# Editing a nanobody against an Enterobacter photolyase-related protein

A helical lysine stood out among the alanines and isoleucines of the binding site on a deoxyribodipyrimidine photo-lyase-related protein from Enterobacter. The binder was a nanobody of 120 residues. All structures and binding effects reported here were computed, and none was measured.

Target, possibly a single domain: MTELRLILGDQLNPHHSWFDACNPNVIYVMLELRAETAYVLHHAQKVIAIFAAMRAFASALKEKGHRVRYVRLSDGSNRGALEDNLNALVAHYGADRVIWQEPDEWRLDTQLQAWANAASVETACVSSEHFFTHP

Starting nanobody: QVKLQQSGGGLVQPGGSLRLSCAASESIPSRYILGWYRQAPGNQRELVATIISSGATWYADSVKGRFTISRDNAKNTVYLQMNNLEPGDTAVYYCNLIIIYSYGSLDLYWGQGTQVTVSS

A model of the two together, with the target as the first chain:
């Protein structure tokens, strides 16, 4: 059983319960998308900084032994749209399940729910655990 | 209103070292992205290194292994240790702070810039 877990750019929380232990059946997915970042961010420099933060988080997860598939904006494999990338990754890994954390932004939440309704694989949405902050 | 005060640049010979500092005027909230950018004459500003609130770091390939970003949370200060400097590292270096709020809202702040010149 292969499970994809999508991490969004505002969900870079190493204390989320997802990261408590390594699981060889789980692949964390992070995507650099122009449309998503343009909607959330209003400035090109904010976009670049968010992508750098995502890359730092992905590197830290890999150092702890987690499996991470990171798709850069400039990668030839990047299909541009969130849905197209998720479909391609599901096919590539033969994934049985896709999970994401609840987005803060309603348009992204709507987009993921619509994708899930048409998806051929099991999907789920879990808490972002944003309320579990540390000093 | 957060202000970022930079220090530590200058002229060095190839192979030399410098440490840049960037101090924030106030405590930084718990969710943030700190970074160092550089801009050489005639070029666009490029991201060099990033540290996020978890302590995770990222480096551009051109500086990996030579530059180290670090933070002193008690002093609200971020550092860039630059070793084995090359003429290609000559640029104005800017620190950057992004504060992340709920619902995707972001504030962005820049330091004033610090010249680094690597020359014989």
């Amino acid at each position: 059983m292969t499970e994809l877990r999508l991490i969004l750019g505002d969900q870079l929380n190493p204390h989320h319960s997802w990261f408590d232990a390594c699981n060889p059946n789980v692949i964390y997915v992070m995507l650099e998308l122009r449309a998503e970042t343009a909607y959330v961010l209003h400035h090109a420099q904010k976009v670049i900084a968010i992508f750098a933060a995502m890359r730092a988080f992905a590197s830290a997860l890999k150092e702890k032994g987690h499996r991470v598939r990171y798709v850069r904006l400039s990668d030839g494999s990047n299909r541009g749209a969130l849905e197209d990338n998720l479909n391609a990754l599901v096919a590539h890994y033969g994934a049985d399940r896709v999970i994401w954390q609840e987005p803060d932004e309603w348009r992204l939440d709507t987009q993921l729910q619509a994708w899930a309704n048409a998806a051929s694989v099991e999907t789920a949405c879990v808490s972002s655990e944003h309320f579990f902050t540390h000093p | 209103q957060v202000k970022l005060q930079q220090s530590g640049g200058g002229l060095v010979q190839p192979g030399g070292s410098l440490r840049l500092s960037c101090a924030a005027s106030e405590s930084i909230p718990s969710r943030y992205i700190l970074g160092w950018y550089r801009q050489a004459p005639g070029n666009q500003r490029e991201l060099v290194a990033t540290i996020i609130s978890s302590g995770a770091t990222w480096y551009a390939d051109s500086v990996k292994g030579r530059f180290t970003i670090s933070r002193d949370n008690a002093k609200n200060t971020v550092y860039l240790q630059m070793n084995n400097l090359e003429p290609g590292d000559t640029a104005v270096y800017y620190c950057n702070l992004i504060i992340i709020y709920s619902y995707g809202s972001l504030d962005l702040y820049w330091g004033q810039g610090t010249q680094v010149t690597v020359s014989s």

Numbering runs sequentially along each chain rather than following an antibody scheme. At the start, the binder's CDR2 lay against target residues A52 to F57, and its CDR3 met Q45 and that lysine, K46. Each trial edited the best design so far, called the parent.

## Trial 1: position 108

Under L to M at position 108, predicted affinity rose, and the edit was kept. Both CDR3 side chains packed against target Q45 and K46. Binder W58 gained contact with target A52, while binder W110 lost its hydrogen bond to Q45. These shifts did not clearly explain the gain.

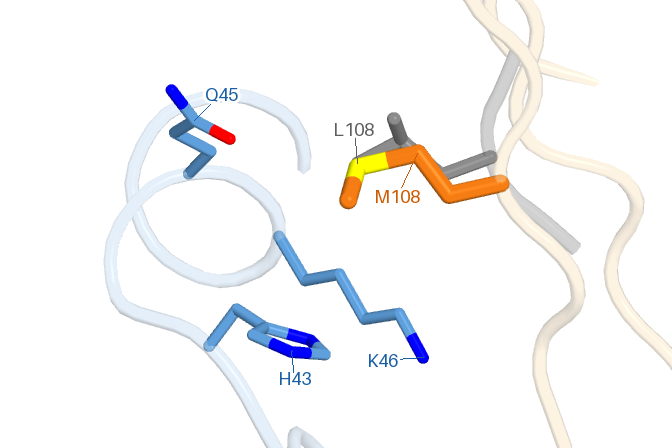
L to M at position 108 beside target H43, Q45 and K46, with the old side chain gray, the new one orange and target residues blue. In every panel, a dashed line is a polar contact in that particular model; the text counts only contacts that most of the models share.

## Trial 2: position 101

Changing Y to L at position 101 raised predicted affinity and gave a new parent. The CDR3 tyrosine had no stable target contact, and leucine only grazed target D104. Binder R31 gained target H130 and binder T50 lost target A52, so the benefit may have been indirect.

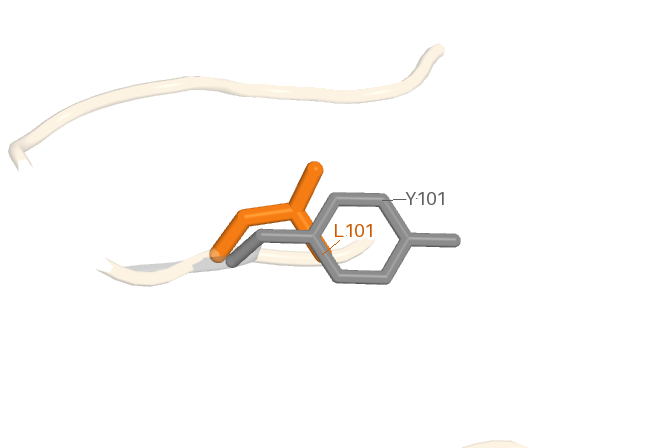
Y to L at position 101, with no target residue near enough to draw.

## Trial 3: position 106

Relative to the parent, L to V at position 106 appeared to disfavor the modelled complex and was dropped. The CDR3 leucine packed against target K46 and I50 and made a backbone hydrogen bond to K46. Valine retained only the K46 packing, probably because it was too short to reach I50.

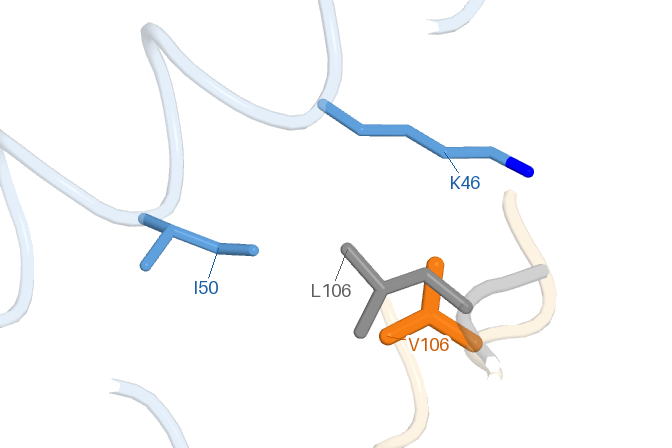
L to V at position 106 beside target K46 and I50.

## Trial 4: position 98

With I to F at position 98, the binder was predicted to underperform the parent, which stayed. The CDR3 isoleucine brushed target K46 and A49, whereas phenylalanine packed against both and I50. Binder R31 lost target H130. Despite its added contact, the rigid ring may have crowded the helix.

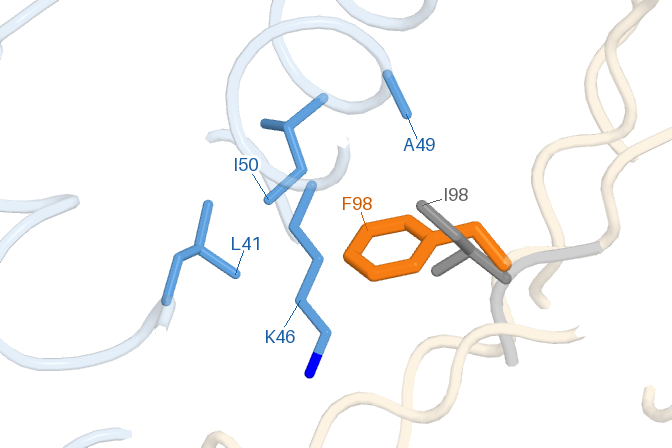
I to F at position 98 beside target L41, K46, A49 and I50.

## Trial 5: position 106

Versus the parent, L to P at position 106 bound far worse in the prediction and was discarded. The backbone hydrogen bond to target K46 survived, but packing against K46 and I50 disappeared. Proline probably lacked the necessary reach and may also have constrained the loop.

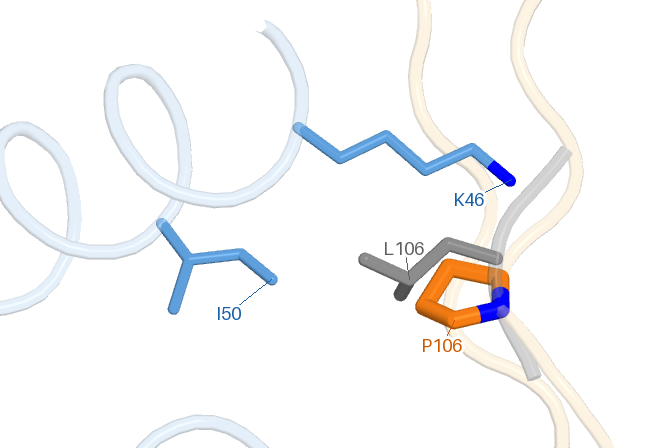
L to P at position 106 beside target K46 and I50.

## Trial 6: position 108

Under M to G at position 108, predicted affinity hardly moved, and methionine stayed. Packing against target Q45 and K46 dwindled to a glancing contact with K46. Binder I33 and T50 gained target A49 and A52, respectively, perhaps compensating. A large side chain here seemed dispensable.

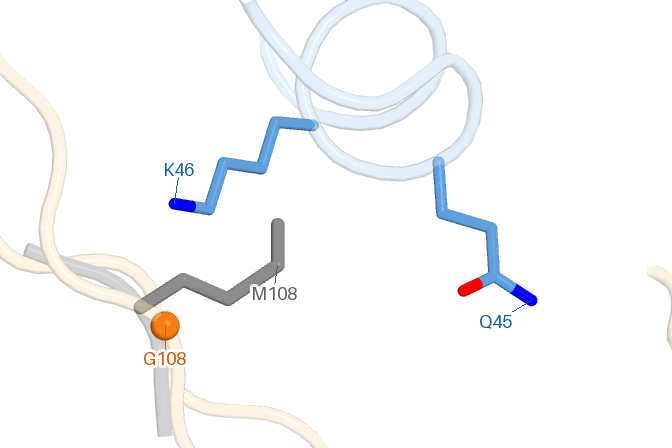
M to G at position 108 beside target Q45 and K46.

## Trial 7: position 52

Changing I to L at position 52 sharply lowered predicted affinity, so isoleucine stayed. This CDR2 residue packed against target L12, A53 and F57, and leucine lost L12. Because the two side chains are isomers, the result suggested that branching mattered in this hydrophobic patch.

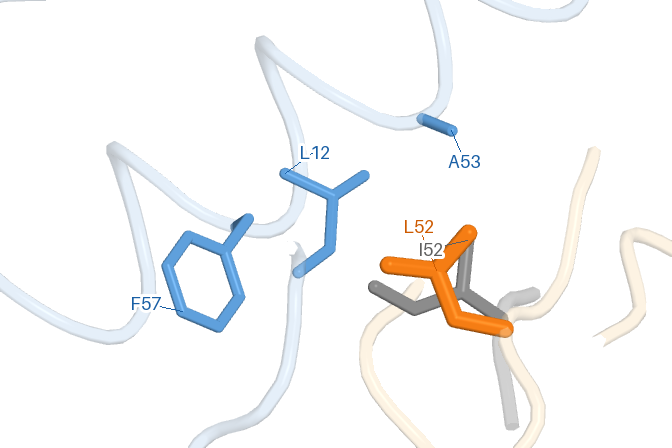
I to L at position 52 beside target L12, A53 and F57.

## Trial 8: positions 54 and 103

Together, S to R at position 54 and Y to F at position 103 appeared to disfavor the modelled complex, and neither was kept. In CDR2, arginine preserved serine's contact with target P14 and added packing and a hydrogen bond with H15. In CDR3, either ring merely skimmed target D104 and E105. The contacts did not explain the decline, and neither edit was tested alone.

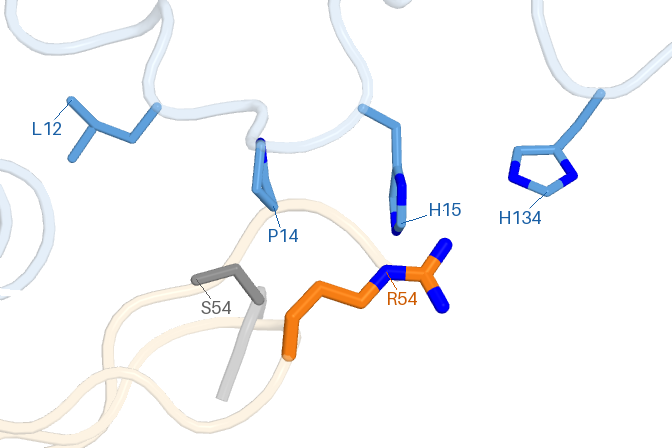
S to R at position 54 beside target L12, P14, H15 and H134.

## Trial 9: positions 56 and 57

With A to M at position 56 and T to M at position 57, the binder was predicted to fall far behind the parent, which stayed. The CDR2 alanine had rested on target A56, whereas M56 reached target P14, F57 and A60. Position 57 grazed target A56 before and after. Binder I52 lost F57, suggesting that M56 displaced it, although the edits' effects could not be separated.

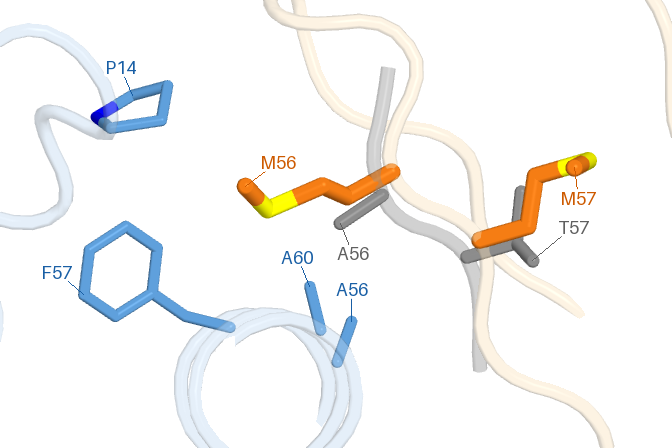
A to M at position 56 and T to M at position 57 beside target P14, A56, F57 and A60.

## Trial 10: position 31

Versus the parent, R to L at position 31 bound worse in the prediction and was dropped. The CDR1 arginine hydrogen-bonded to the backbone of target D10, formed a salt bridge with D104 and packed against H130. Leucine only brushed target L12, and binder L106 lost its K46 packing. Losing polar contact here probably outweighed a new hydrogen bond from binder Y37 to the target Q45 backbone.

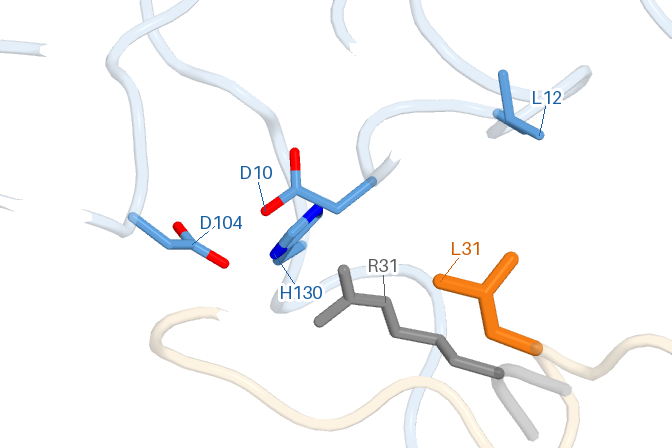
R to L at position 31 beside target D10, L12, D104 and H130.

## Trial 11: positions 54 and 106

Under S to A at position 54 and L to F at position 106, predicted affinity fell, and both were dropped. Alanine still met target P14. Phenylalanine preserved packing against target K46 and I50 and the backbone hydrogen bond. The unchanged contacts left the cause unresolved.

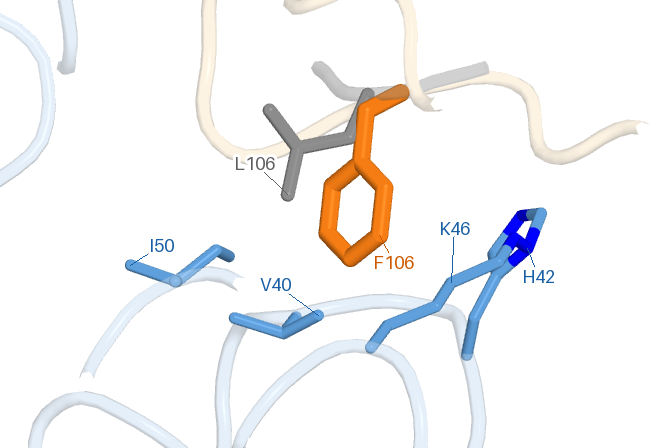
L to F at position 106 beside target V40, H42, K46 and I50.

## Trial 12: positions 103 and 104

Changing Y to R at position 103 and G to S at position 104 raised predicted affinity, and both entered the parent. Tyrosine had skimmed target D104 and E105. Arginine packed against target D10, E36 and L108, formed salt bridges with D10 and E36, and made a backbone hydrogen bond to D104. Position 104 exchanged faint contacts with those acidic loops for one with target V40. Closer engagement of the acidic patch plausibly helped, but neither edit was isolated.

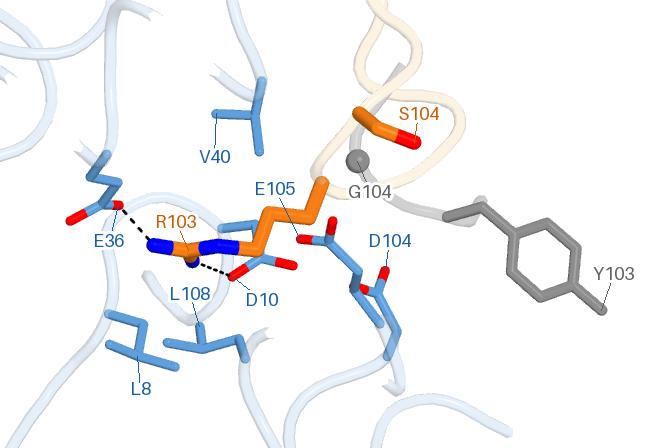
Y to R at position 103 and G to S at position 104, with the old binder overlaid on the new pose, beside target D10, E36, V40, D104, E105 and L108.

## Trial 13: position 106

Relative to the parent, L to M at position 106 left predicted complex formation essentially unaffected, so leucine stayed. Packing against target K46 was lost, but the backbone hydrogen bond and I50 contact remained. A flexible hydrophobic chain that reached I50 apparently sufficed.

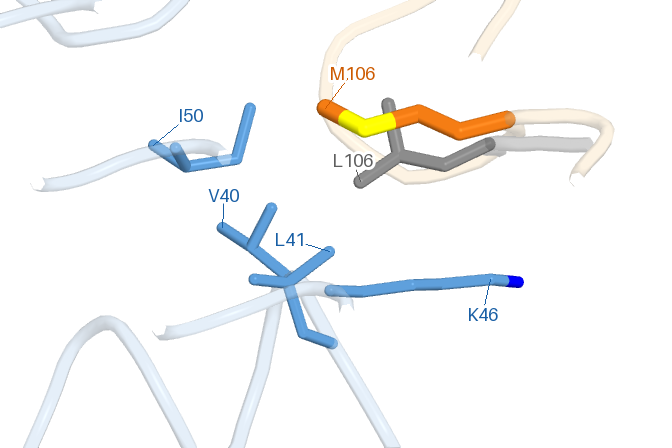
L to M at position 106 beside target V40, L41, K46 and I50.

## Trial 14: positions 103 and 105

With R to L at position 103 and S to N at position 105, the binder was predicted to outbind the parent and replaced it. Leucine gave up the salt bridges, packed against target G9, D10 and I50, and made backbone hydrogen bonds to D10 and E105. Position 105 went from no stable contact to grazing target E105. Binder I100 gained packing against D10, and binder S102 hydrogen-bonded to E105. Positive charge at 103 was thus unnecessary, and the paired edits may have improved how the whole loop sat.

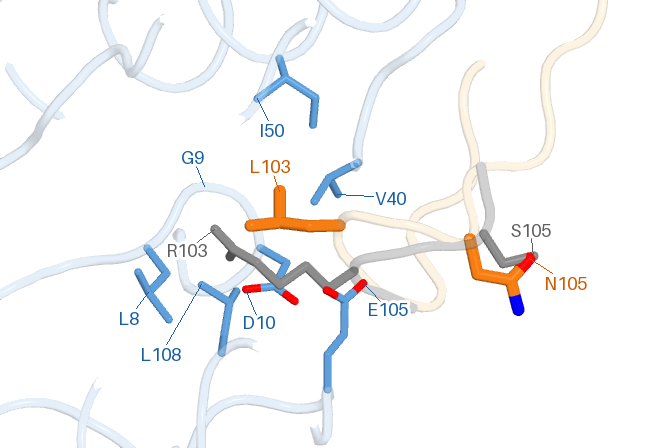
R to L at position 103 and S to N at position 105 beside target G9, D10, V40, I50, E105 and L108.

## Trial 15: position 31

Versus the parent, R to E at position 31 bound about equally well in the prediction, and arginine stayed. Glutamate replaced the contacts with target D10, D104 and H130 with a hydrogen bond to the L12 backbone. Together with trial 10, this suggested that hydrogen bonding to this loop mattered more than the sign of the charge.

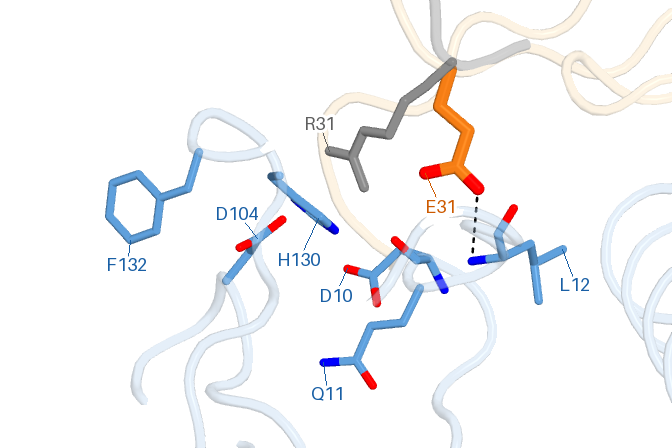
R to E at position 31 beside target D10, Q11, L12, D104, H130 and F132.

## Trial 16: position 98

Under I to L at position 98, predicted affinity held about steady, and the edit was not kept. Leucine added target I50 to the existing K46 contact, while binder M108 exchanged target H43 for Q45. The position seemed to accept an aliphatic chain more readily than the ring in trial 4.

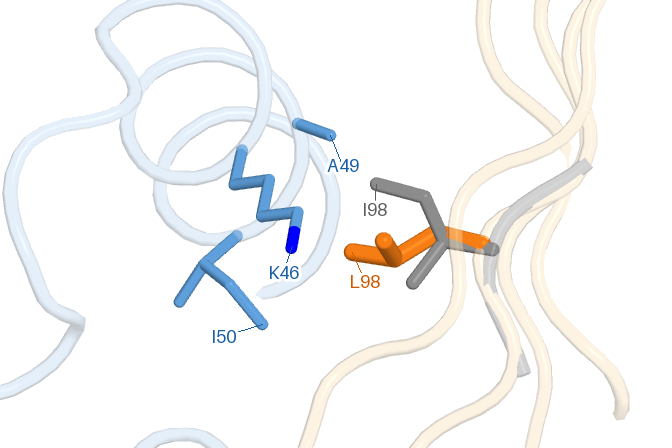
I to L at position 98 beside target K46, A49 and I50.

## Trial 17: positions 31 and 56

Changing R to H at position 31 and A to M at position 56 lowered predicted affinity, and both were dropped. Histidine packed against target D10 without arginine's hydrogen bond or salt bridge. Methionine added target P14, F57 and A60 to the A56 contact, and binder I52 again lost F57. Either edit could have been responsible.

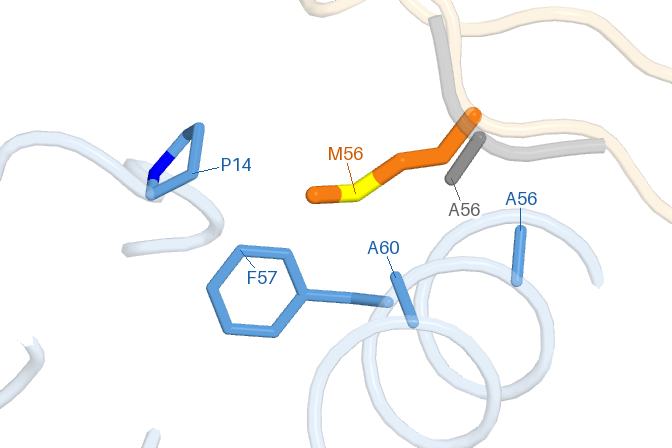
A to M at position 56 beside target P14, A56, F57 and A60.

## The resulting design and the target's preferences

Trial 14 produced the best design, which was predicted to bind far better than the start, with a confidently modelled interface. It differed from the start at L101, L103, S104, N105 and M108, all in CDR3.

Final nanobody: QVKLQQSGGGLVQPGGSLRLSCAASESIPSRYILGWYRQAPGNQRELVATIISSGATWYADSVKGRFTISRDNAKNTVYLQMNNLEPGDTAVYYCNLIIILSLSNLDMYWGQGTQVTVSS

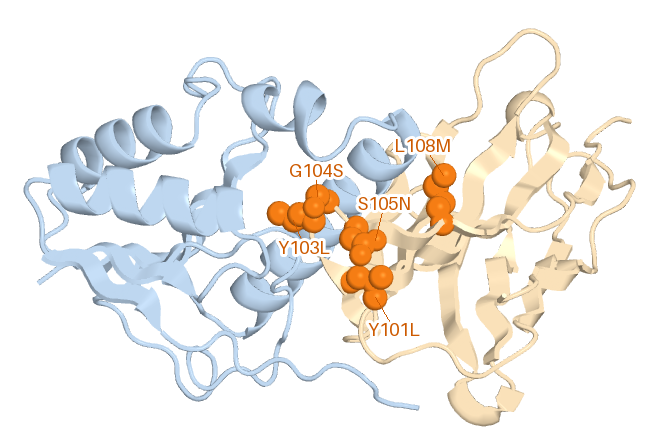
The final complex, with the target pale blue, the binder pale orange and side chains that differ from the start as orange spheres.

Along the target helix, the predictions favored closely fitting hydrophobic side chains: binder I52 against target L12, A53 and F57, leucine or methionine at binder position 106 against target I50, and isoleucine or leucine at 98 beside target K46. Binder I33 and W58 also covered this helix but were never varied. At the target loops, the predictions favored a hydrogen-bonding side chain at binder position 31, and a CDR3 tip in which L103 packed against target G9, D10 and I50 while binder S102 and S104 hydrogen-bonded to target E105.

The predictions argued against leucine at binder position 31 or 52, valine or proline at 106, and phenylalanine at 98. They also favored keeping position 56 small, although methionine there was tested only alongside other edits.